User: My target is a DUF371 domain-containing protein from Nitrososphaerota, and my starting design is a 63-residue minibinder.

Target: MIIEEIEFNGHPEVRAEHKTTMEITMDKHLTEKGDCIIGVNAKIACNTLDDKIKEEIQKDNNKITIEIIVEDMKFKTKAMGSSKLSLKHKKDIVLRKSLFTCTRTVGINAEDAAIDVPRKMINRLRNPNVKGMFRIIIGEIE

Starting design: MTEEELDSLFQEGYHGGPITRRQARKFRKSFIKDYREVHPDATDEEIQDLRDGFKRVAKKYLA

Predicted complex (target, then binder):
Amino acid sequence: MIIEEIEFNGHPEVRAEHKTTMEITMDKHLTEKGDCIIGVNAKIACNTLDDKIKEEIQKDNNKITIEIIVEDMKFKTKAMGSSKLSLKHKKDIVLRKSLFTCTRTVGINAEDAAIDVPRKMINRLRNPNVKGMFRIIIGEIE
Amino acid sequence: MTEEELDSLFQEGYHGGPITRRQARKFRKSFIKDYREVHPDATDEEIQDLRDGFKRVAKKYLA
């Protein structure tokens, strides 16, 4: 089991209503039209993920668990890796329900998207002083 | 790709905008370049459809 943990902040414009993707970004800018984004000021992005994590994400059909932790709330979802995931993007990390790949994609065939994150958690993420943790977990927990 | 899927890509790259026309053009060109590298068998027609879709969708995010 290996884990990458990425801290991010909330933002007043977080809506998290997008039906097929979710994203965190190192940028601080966000408007209401970016409704896939759940957090800003992320500490790292795809290109700066640990090399061992990148290697595992880049394996076809490798199972990936994503956890989002905000205060005492935890949300978990699952996705798949792919050798087509370049992990080259400098600012963004995107999880997708579809099979589409690009430089910012960290997982495909995800079970959940931004709209599926509990609204109680999203409500807290509208406060820019609230911190979240985006965890990428590869391998079995037991 | 549907226009809804293309709209998602603009949200991802510009975090809701707004953007200039120059930024929209630059994003489209960069995305098409990356798309060809990942999808080497994409046809010229498929690529043109992507370009046209990006031009329509970008209008929602212009300053």

How does the binder sit?

Reply: Every structure and outcome here reflects a computer model's view of the interface, with nothing measured in a lab.

The binder has three helices and meets the target mainly through the first and the loop after it. On that helix, Leu9 rests against target Phe100, Gln11 reaches the target loop around Asp35, and Glu12 forms a salt bridge with target Arg96. In the binder's loop, His15 hydrogen-bonds to a largely acidic cluster, while the backbone from His15 to Gly17 bonds to target Thr31 and His29.

User: Is His15Asn + Gly17Thr, in that loop, deleterious to binding?

Reply: Yes, it is predicted to be deleterious, so the starting design stays. The candidate has no reliable placement on the target. Asparagine may be too short to reproduce histidine's hydrogen bonds, but the two replacements cannot be judged separately.

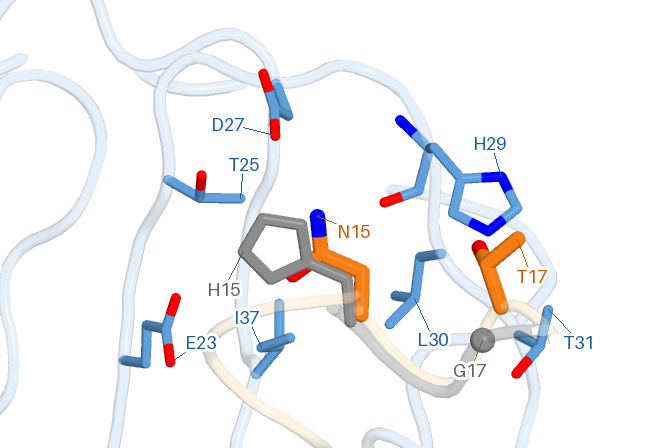
His15Asn + Gly17Thr overlaid on the earlier pose, with old side chains gray, new ones orange, and target residues including Glu23, Asp27 and His29 blue. In every panel, a dashed line is a polar contact in that particular model; the discussion ignores those that don't recur across predictions.

User: Tyr14, on the first helix, grazes target His29, to which Gly17's backbone bonds. Is complex formation favoured or disfavoured by Tyr14Leu + Gly17Arg?

Reply: Favoured in the prediction, making this the best design so far. Leu14 has no lasting contact, while Arg17 forms a salt bridge with target Asp27 and lies against His29. Those additions may outweigh the contacts that binder Gln11 loses, though Leu14 could also contribute.

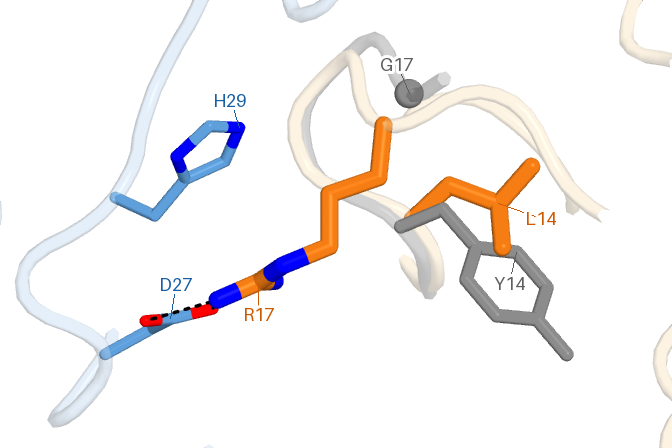
Tyr14Leu + Gly17Arg beside target Asp27 and His29.

User: Met1 touches target Phe100, and Glu12 lies against target Val94 and Arg104 while pairing with Arg96. Would Met1Ile + Glu12Ile hurt how the binder sticks?

Reply: Yes, it's predicted to hurt, and the pair is dropped. No dependable binding arrangement emerges. Losing the salt bridge is a plausible cause, although Met1 changes too.

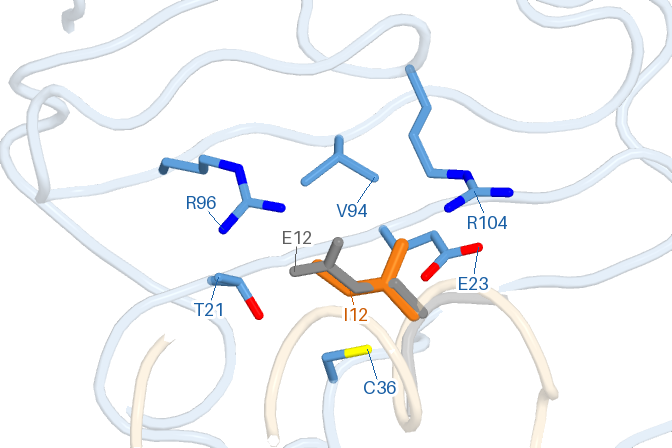
Glu12Ile near target Val94, Arg96 and Arg104.

User: On the second helix, Arg36 has no regular partner and Val38 touches target Lys84. Is Arg36Lys + Val38Phe deleterious?

Reply: No, it is predicted to be neutral, and it is not kept. Neither new residue holds a contact, suggesting that valine's touch on the target matters little.

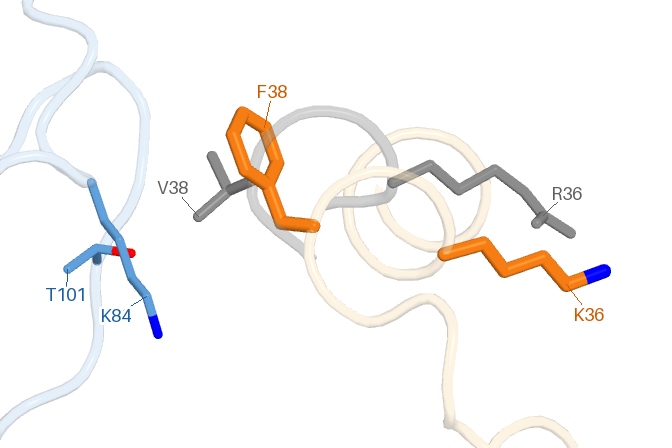
Arg36Lys + Val38Phe with target Lys84 and Thr101.

User: Gln11 now hydrogen-bonds to the backbone of target Asp35. Is complex formation favoured or disfavoured by Gln11Asn?

Reply: Favoured, by the prediction, and Asn11 is carried forward. It hydrogen-bonds to target Asp35, while binder Leu9 gains contact with target Cys102 and binder Glu37 pairs with target Lys88. An amide one carbon shorter may let the whole binder settle more snugly.

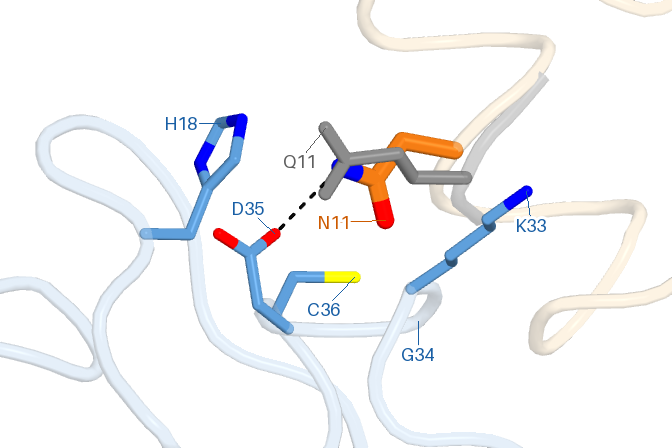
Gln11Asn beside target Lys33, Gly34, Asp35 and Cys36.

User: Asn11 has that hydrogen bond, and Glu5, on the same helix, leans on target Phe100. Would Glu5Asp + Asn11Ala hurt binding?

Reply: No, no real effect is expected, and the best design so far stands. Ala11 only brushes target His18 and Cys36. Asp5 still touches target Phe100 and bonds to Ser98, while binder Ser8 bonds to target Arg96. Either asparagine's bond is dispensable or these gains offset its loss.

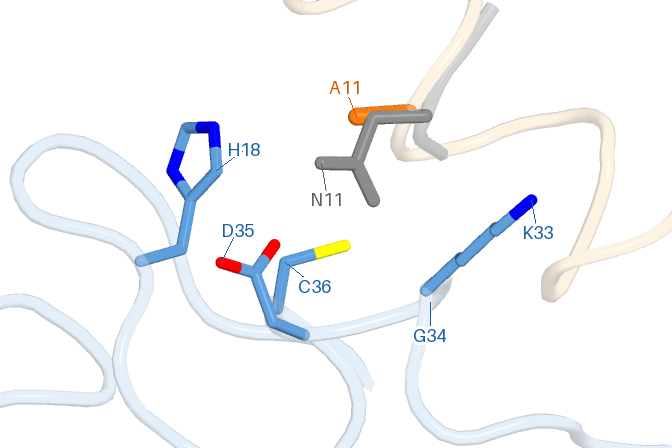
Asn11Ala near target His18, Asp35 and Cys36.

User: Lys55, on the third helix, makes no consistent target contact. Is Lys55Glu deleterious?

Reply: No, it is computed to be neutral and is not adopted. Glu55 finds no partner either, which probably explains why reversing the charge is tolerated.

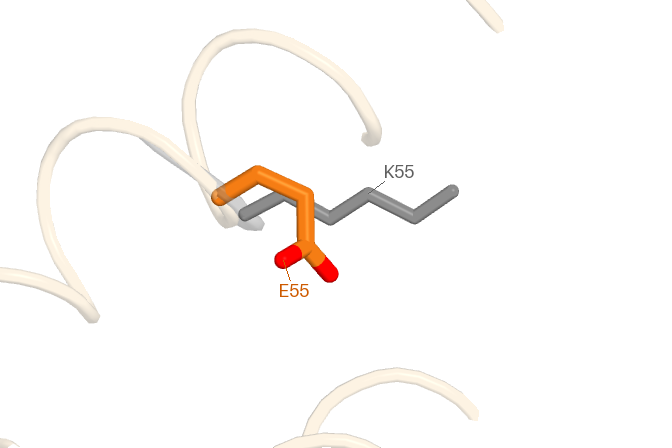
Lys55Glu, with no target residue near enough to draw.

User: Asn11 bonds to target Asp35, and His15 to target Glu23, Asp27 and Asp92. Does Asn11Val + His15Thr favour or disfavour the complex?

Reply: The modelled complex is disfavoured, so both are dropped. Val11 rests on target Gly34. Thr15 keeps the backbone bond to target Thr31 and adds a bond to His29's backbone, but bonds to none of the three acids. Losing that network probably costs something, though valine also gives up a hydrogen bond.

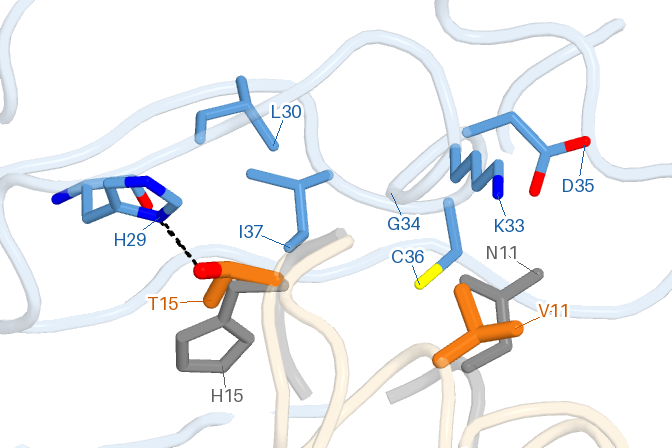
Asn11Val + His15Thr with target His29, Leu30, Gly34 and Ile37.

User: With Asn11 still bonded to target Asp35, and Arg17 paired with target Asp27, would Asn11Gln + Arg17Glu hurt?

Reply: Yes, it's predicted to hurt badly, and it is rejected. The binder has no convincing position. Glu17 may repel target Asp27, while glutamine undoes the earlier helpful shortening.

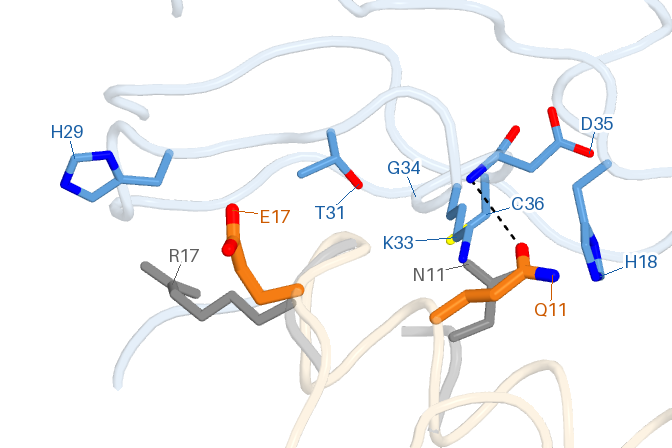
Asn11Gln + Arg17Glu near target His29, Thr31 and Asp35.

User: Glu12 sits against target Cys36, Val94 and Arg104 and pairs with Arg96. Is Glu12Tyr deleterious?

Reply: Yes, severely so in the prediction, and Glu12 stays. The candidate cannot be placed reliably. A bulky neutral ring probably suits this site between two arginines poorly, since it cannot balance their charge.

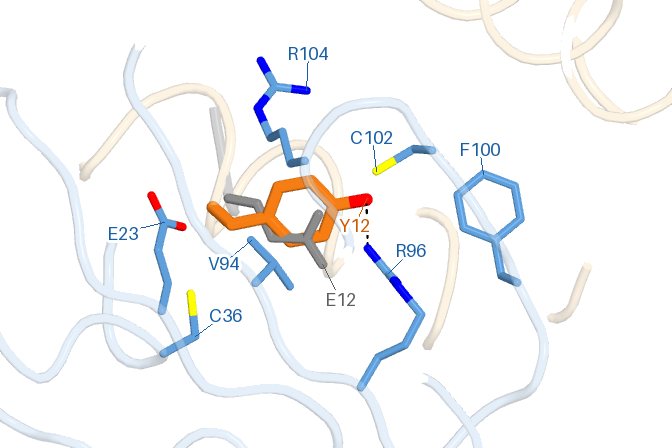
Glu12Tyr among target Val94, Arg96 and Arg104.

User: Starting from those same Glu12 contacts, with Val38 against target Lys84, is complex formation favoured or disfavoured by Glu12Ile + Val38Tyr?

Reply: Disfavoured, as modelled, and neither is kept. Ile12 preserves the packing and adds target Thr21, but cannot form the salt bridge. Tyr38 merely skims target Ser86. Binder Ser8 gains a bond to target Arg96, while contacts with target Cys102 and Lys88 disappear. Packing seems a poor substitute for Glu12's charge, though Tyr38 may share the blame.

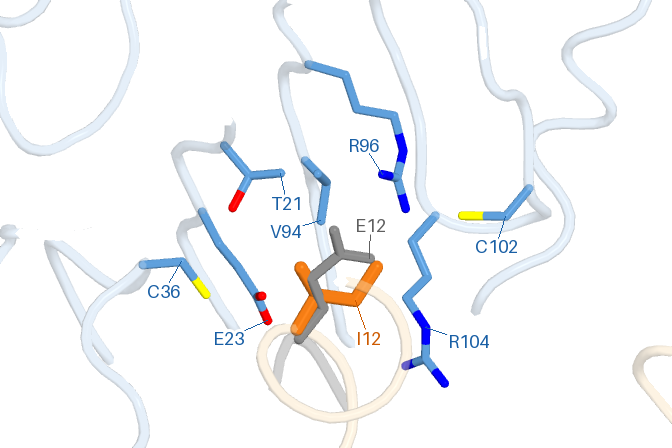
Glu12Ile with target Thr21, Cys36, Val94 and Arg96.

User: Gly13, on the first helix, scarcely reaches target Asp92 and Arg104, and His39, in the loop after the second, has no stable partner. Would Gly13Lys + His39Asn hurt?

Reply: No, it's actually predicted to help, and it becomes the best design so far. Lys13 remains at the fringe of the same residues, while Asn39 hydrogen-bonds to target Lys84. That bond offers an explanation, but neither replacement is tested alone.

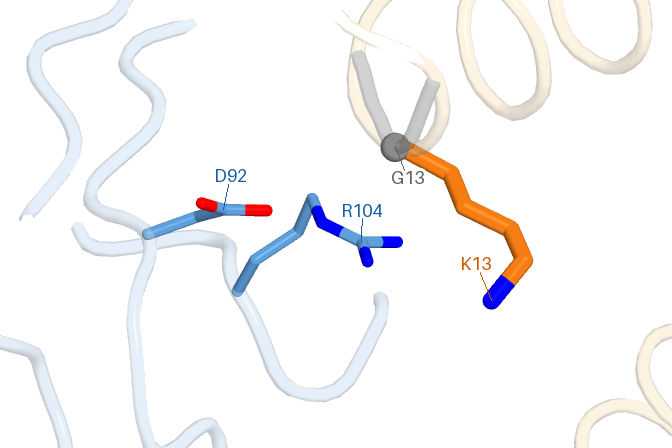
Gly13Lys near target Asp92 and Arg104.

User: Leu9 nestles against target Phe100 and Cys102, and Arg17 engages target Asp27 and His29. Is Leu9Val + Arg17Lys deleterious?

Reply: Yes, predicted binding suffers, and the pair is dropped. Lys17 keeps arginine's contacts, but Val9 reaches only target Phe100. Valine may be too short for this hydrophobic patch, and lysine may also pack less well than arginine's flat end.

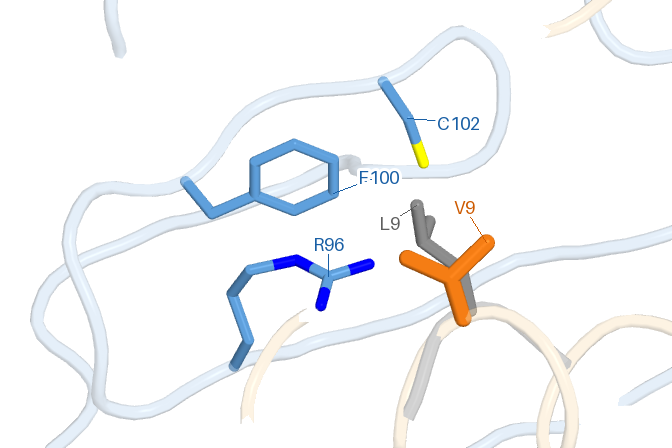
Leu9Val beside target Phe100 and Cys102.

User: Asn11 bonds to target Asp35, while Glu45, on the third helix, has no lasting contact. Is the complex favoured or disfavoured by Asn11Gln + Glu45Gln?

Reply: Strongly disfavoured in the prediction, so neither is adopted. Gln45 remains unengaged. Gln11 gains contacts along target Lys33 to Cys36, yet the binder loses its contact with target Cys102, its salt bridge to Lys88 and its hydrogen bond to Lys84. Given the result for Gln11Asn alone, the longer side chain probably gains its local contacts at the expense of the overall fit.

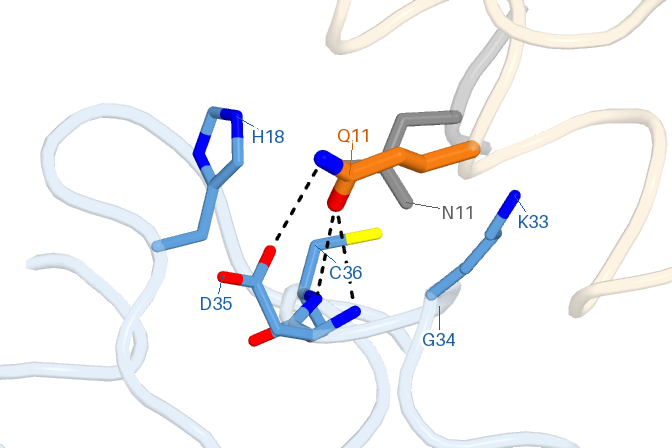
Asn11Gln beside target Lys33, Gly34, Asp35 and Cys36.

User: Arg17 pairs with target Asp27 and touches His29, and Lys55 still lacks a partner. Would Arg17Tyr + Lys55Glu hurt how the binder sticks?

Reply: No, it is expected to help, and both enter the best design so far. Tyr17 gives up the salt bridge but lies across target His29, Leu30 and Thr31, while Glu55 holds no contact. Since Lys55Glu alone is neutral in an earlier design, the ring's broad packing is the likely source of the gain.

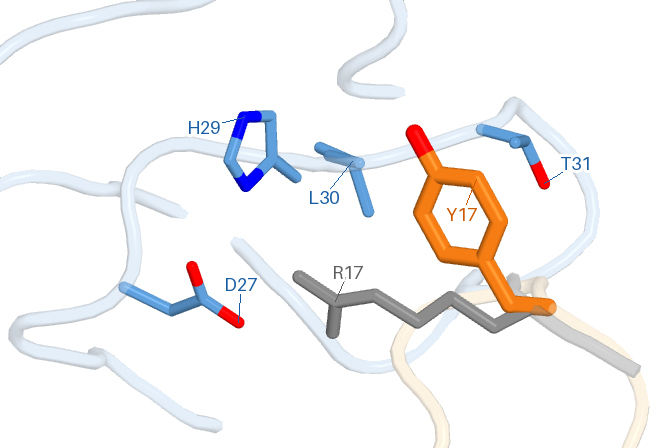
Arg17Tyr with target Asp27, His29, Leu30 and Thr31.

User: Tyr17 covers that loop, and Glu4, on the first helix, grazes target Thr20. Is Glu4Asp + Tyr17Thr deleterious?

Reply: Yes, it is predicted to be highly deleterious and is discarded. Asp4 has no regular contact, and Thr17 only brushes target His29 and Thr31. Hydrogen bonds to target Arg96, Asp92 and Lys84 also vanish, perhaps because the ring helps steady the wider interface.

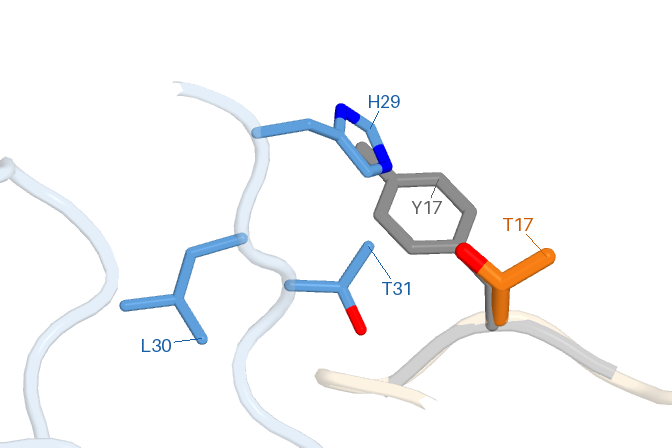
Tyr17Thr beside target His29, Leu30 and Thr31.

User: With Asn11 on target Asp35 and Tyr17 across target His29 to Thr31, is complex formation favoured or disfavoured by Asn11Glu + Tyr17Gly?

Reply: Heavily disfavoured, as computed, and both are rejected. No trustworthy arrangement emerges. Glycine removes the ring, and glutamate would put a longer, negative side chain near target Asp35, so both could contribute.

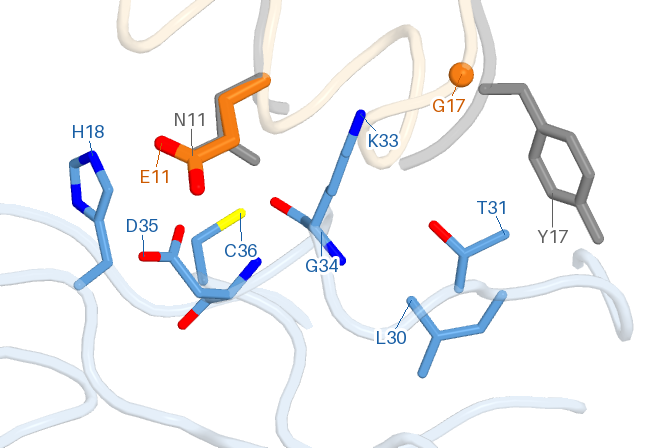
Asn11Glu + Tyr17Gly overlaid on the earlier pose, near target Leu30, Thr31 and Asp35.

User: Would Tyr17Asn alone hurt, starting from the same contacts with target His29, Leu30 and Thr31?

Reply: Yes, it's predicted to hurt a great deal, so tyrosine stays. Asn17 makes only a glancing contact with target Thr31. This isolates the position and suggests that a small polar group cannot replace the ring's surface.

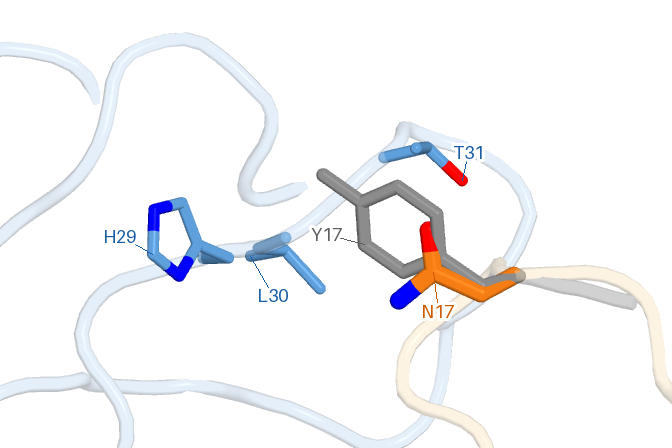
Tyr17Asn beside target His29, Leu30 and Thr31.

User: Glu5 rests against target Ser98 and Phe100, and Tyr17 against target His29 to Thr31. Is Glu5Val + Tyr17Thr deleterious?

Reply: Yes, predicted binding is far worse, and neither is kept. Val5 touches only target Phe100, and Thr17 hardly reaches target Thr31. Binder Asn11 gains contact with target Cys36, but binder His15 loses its bond to target Asp92. The missing ring is again the likeliest cause, with valine's share unknown.

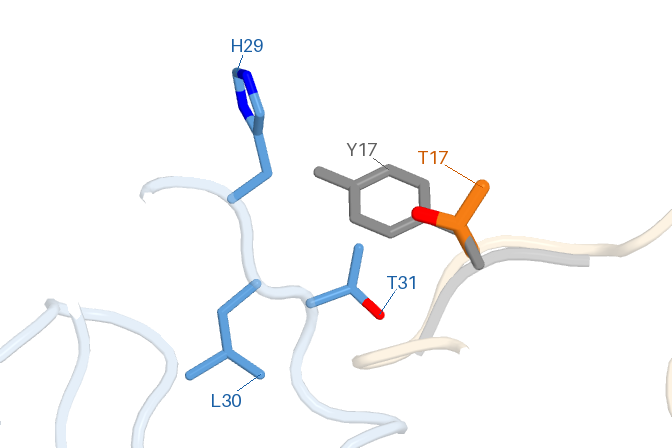
Tyr17Thr near target His29, Leu30 and Thr31.

User: Which design is best overall?

Reply: It carries Gln11Asn + Gly13Lys + Tyr14Leu + Gly17Tyr + His39Asn + Lys55Glu. Its interface is modelled with confidence, and it is predicted to be far better than the start.

Final design: MTEEELDSLFNEKLHGYPITRRQARKFRKSFIKDYREVNPDATDEEIQDLRDGFERVAKKYLA

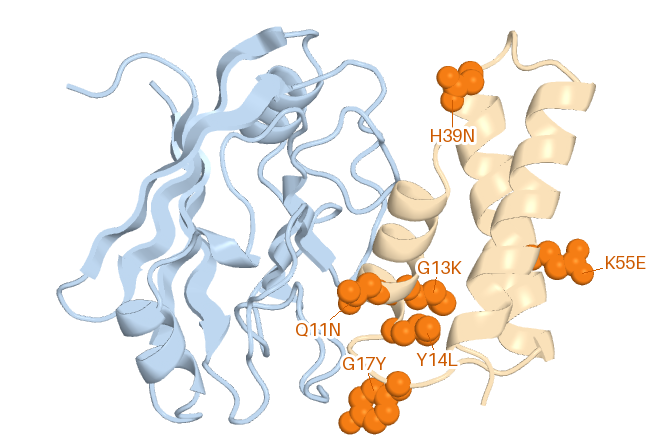
The final complex, with the target pale blue, the binder pale orange and side chains that differ from the start as orange spheres.

User: What does this target want from a binder?

Reply: The predictions favour an interface carried by the binder's first helix and following loop. On the helix, they prefer leucine at 9 against target Phe100 and Cys102, a compact residue such as asparagine at 11 beside target Asp35, and glutamate at 12 paired with target Arg96. In the loop, they favour histidine at 15 among target Glu23, Asp27 and Asp92, and tyrosine's broad ring at 17 across target His29 to Thr31. The evidence for positions 9 and 15 comes only from paired replacements. Binder Glu37 and Asn39 add polar contacts with target Lys88 and Lys84.

They argue against glutamine or glutamate at binder position 11, uncharged side chains at 12, and small or acidic residues at 17. They also suggest judging each replacement across the whole interface, since extra contacts at one position can come with losses elsewhere.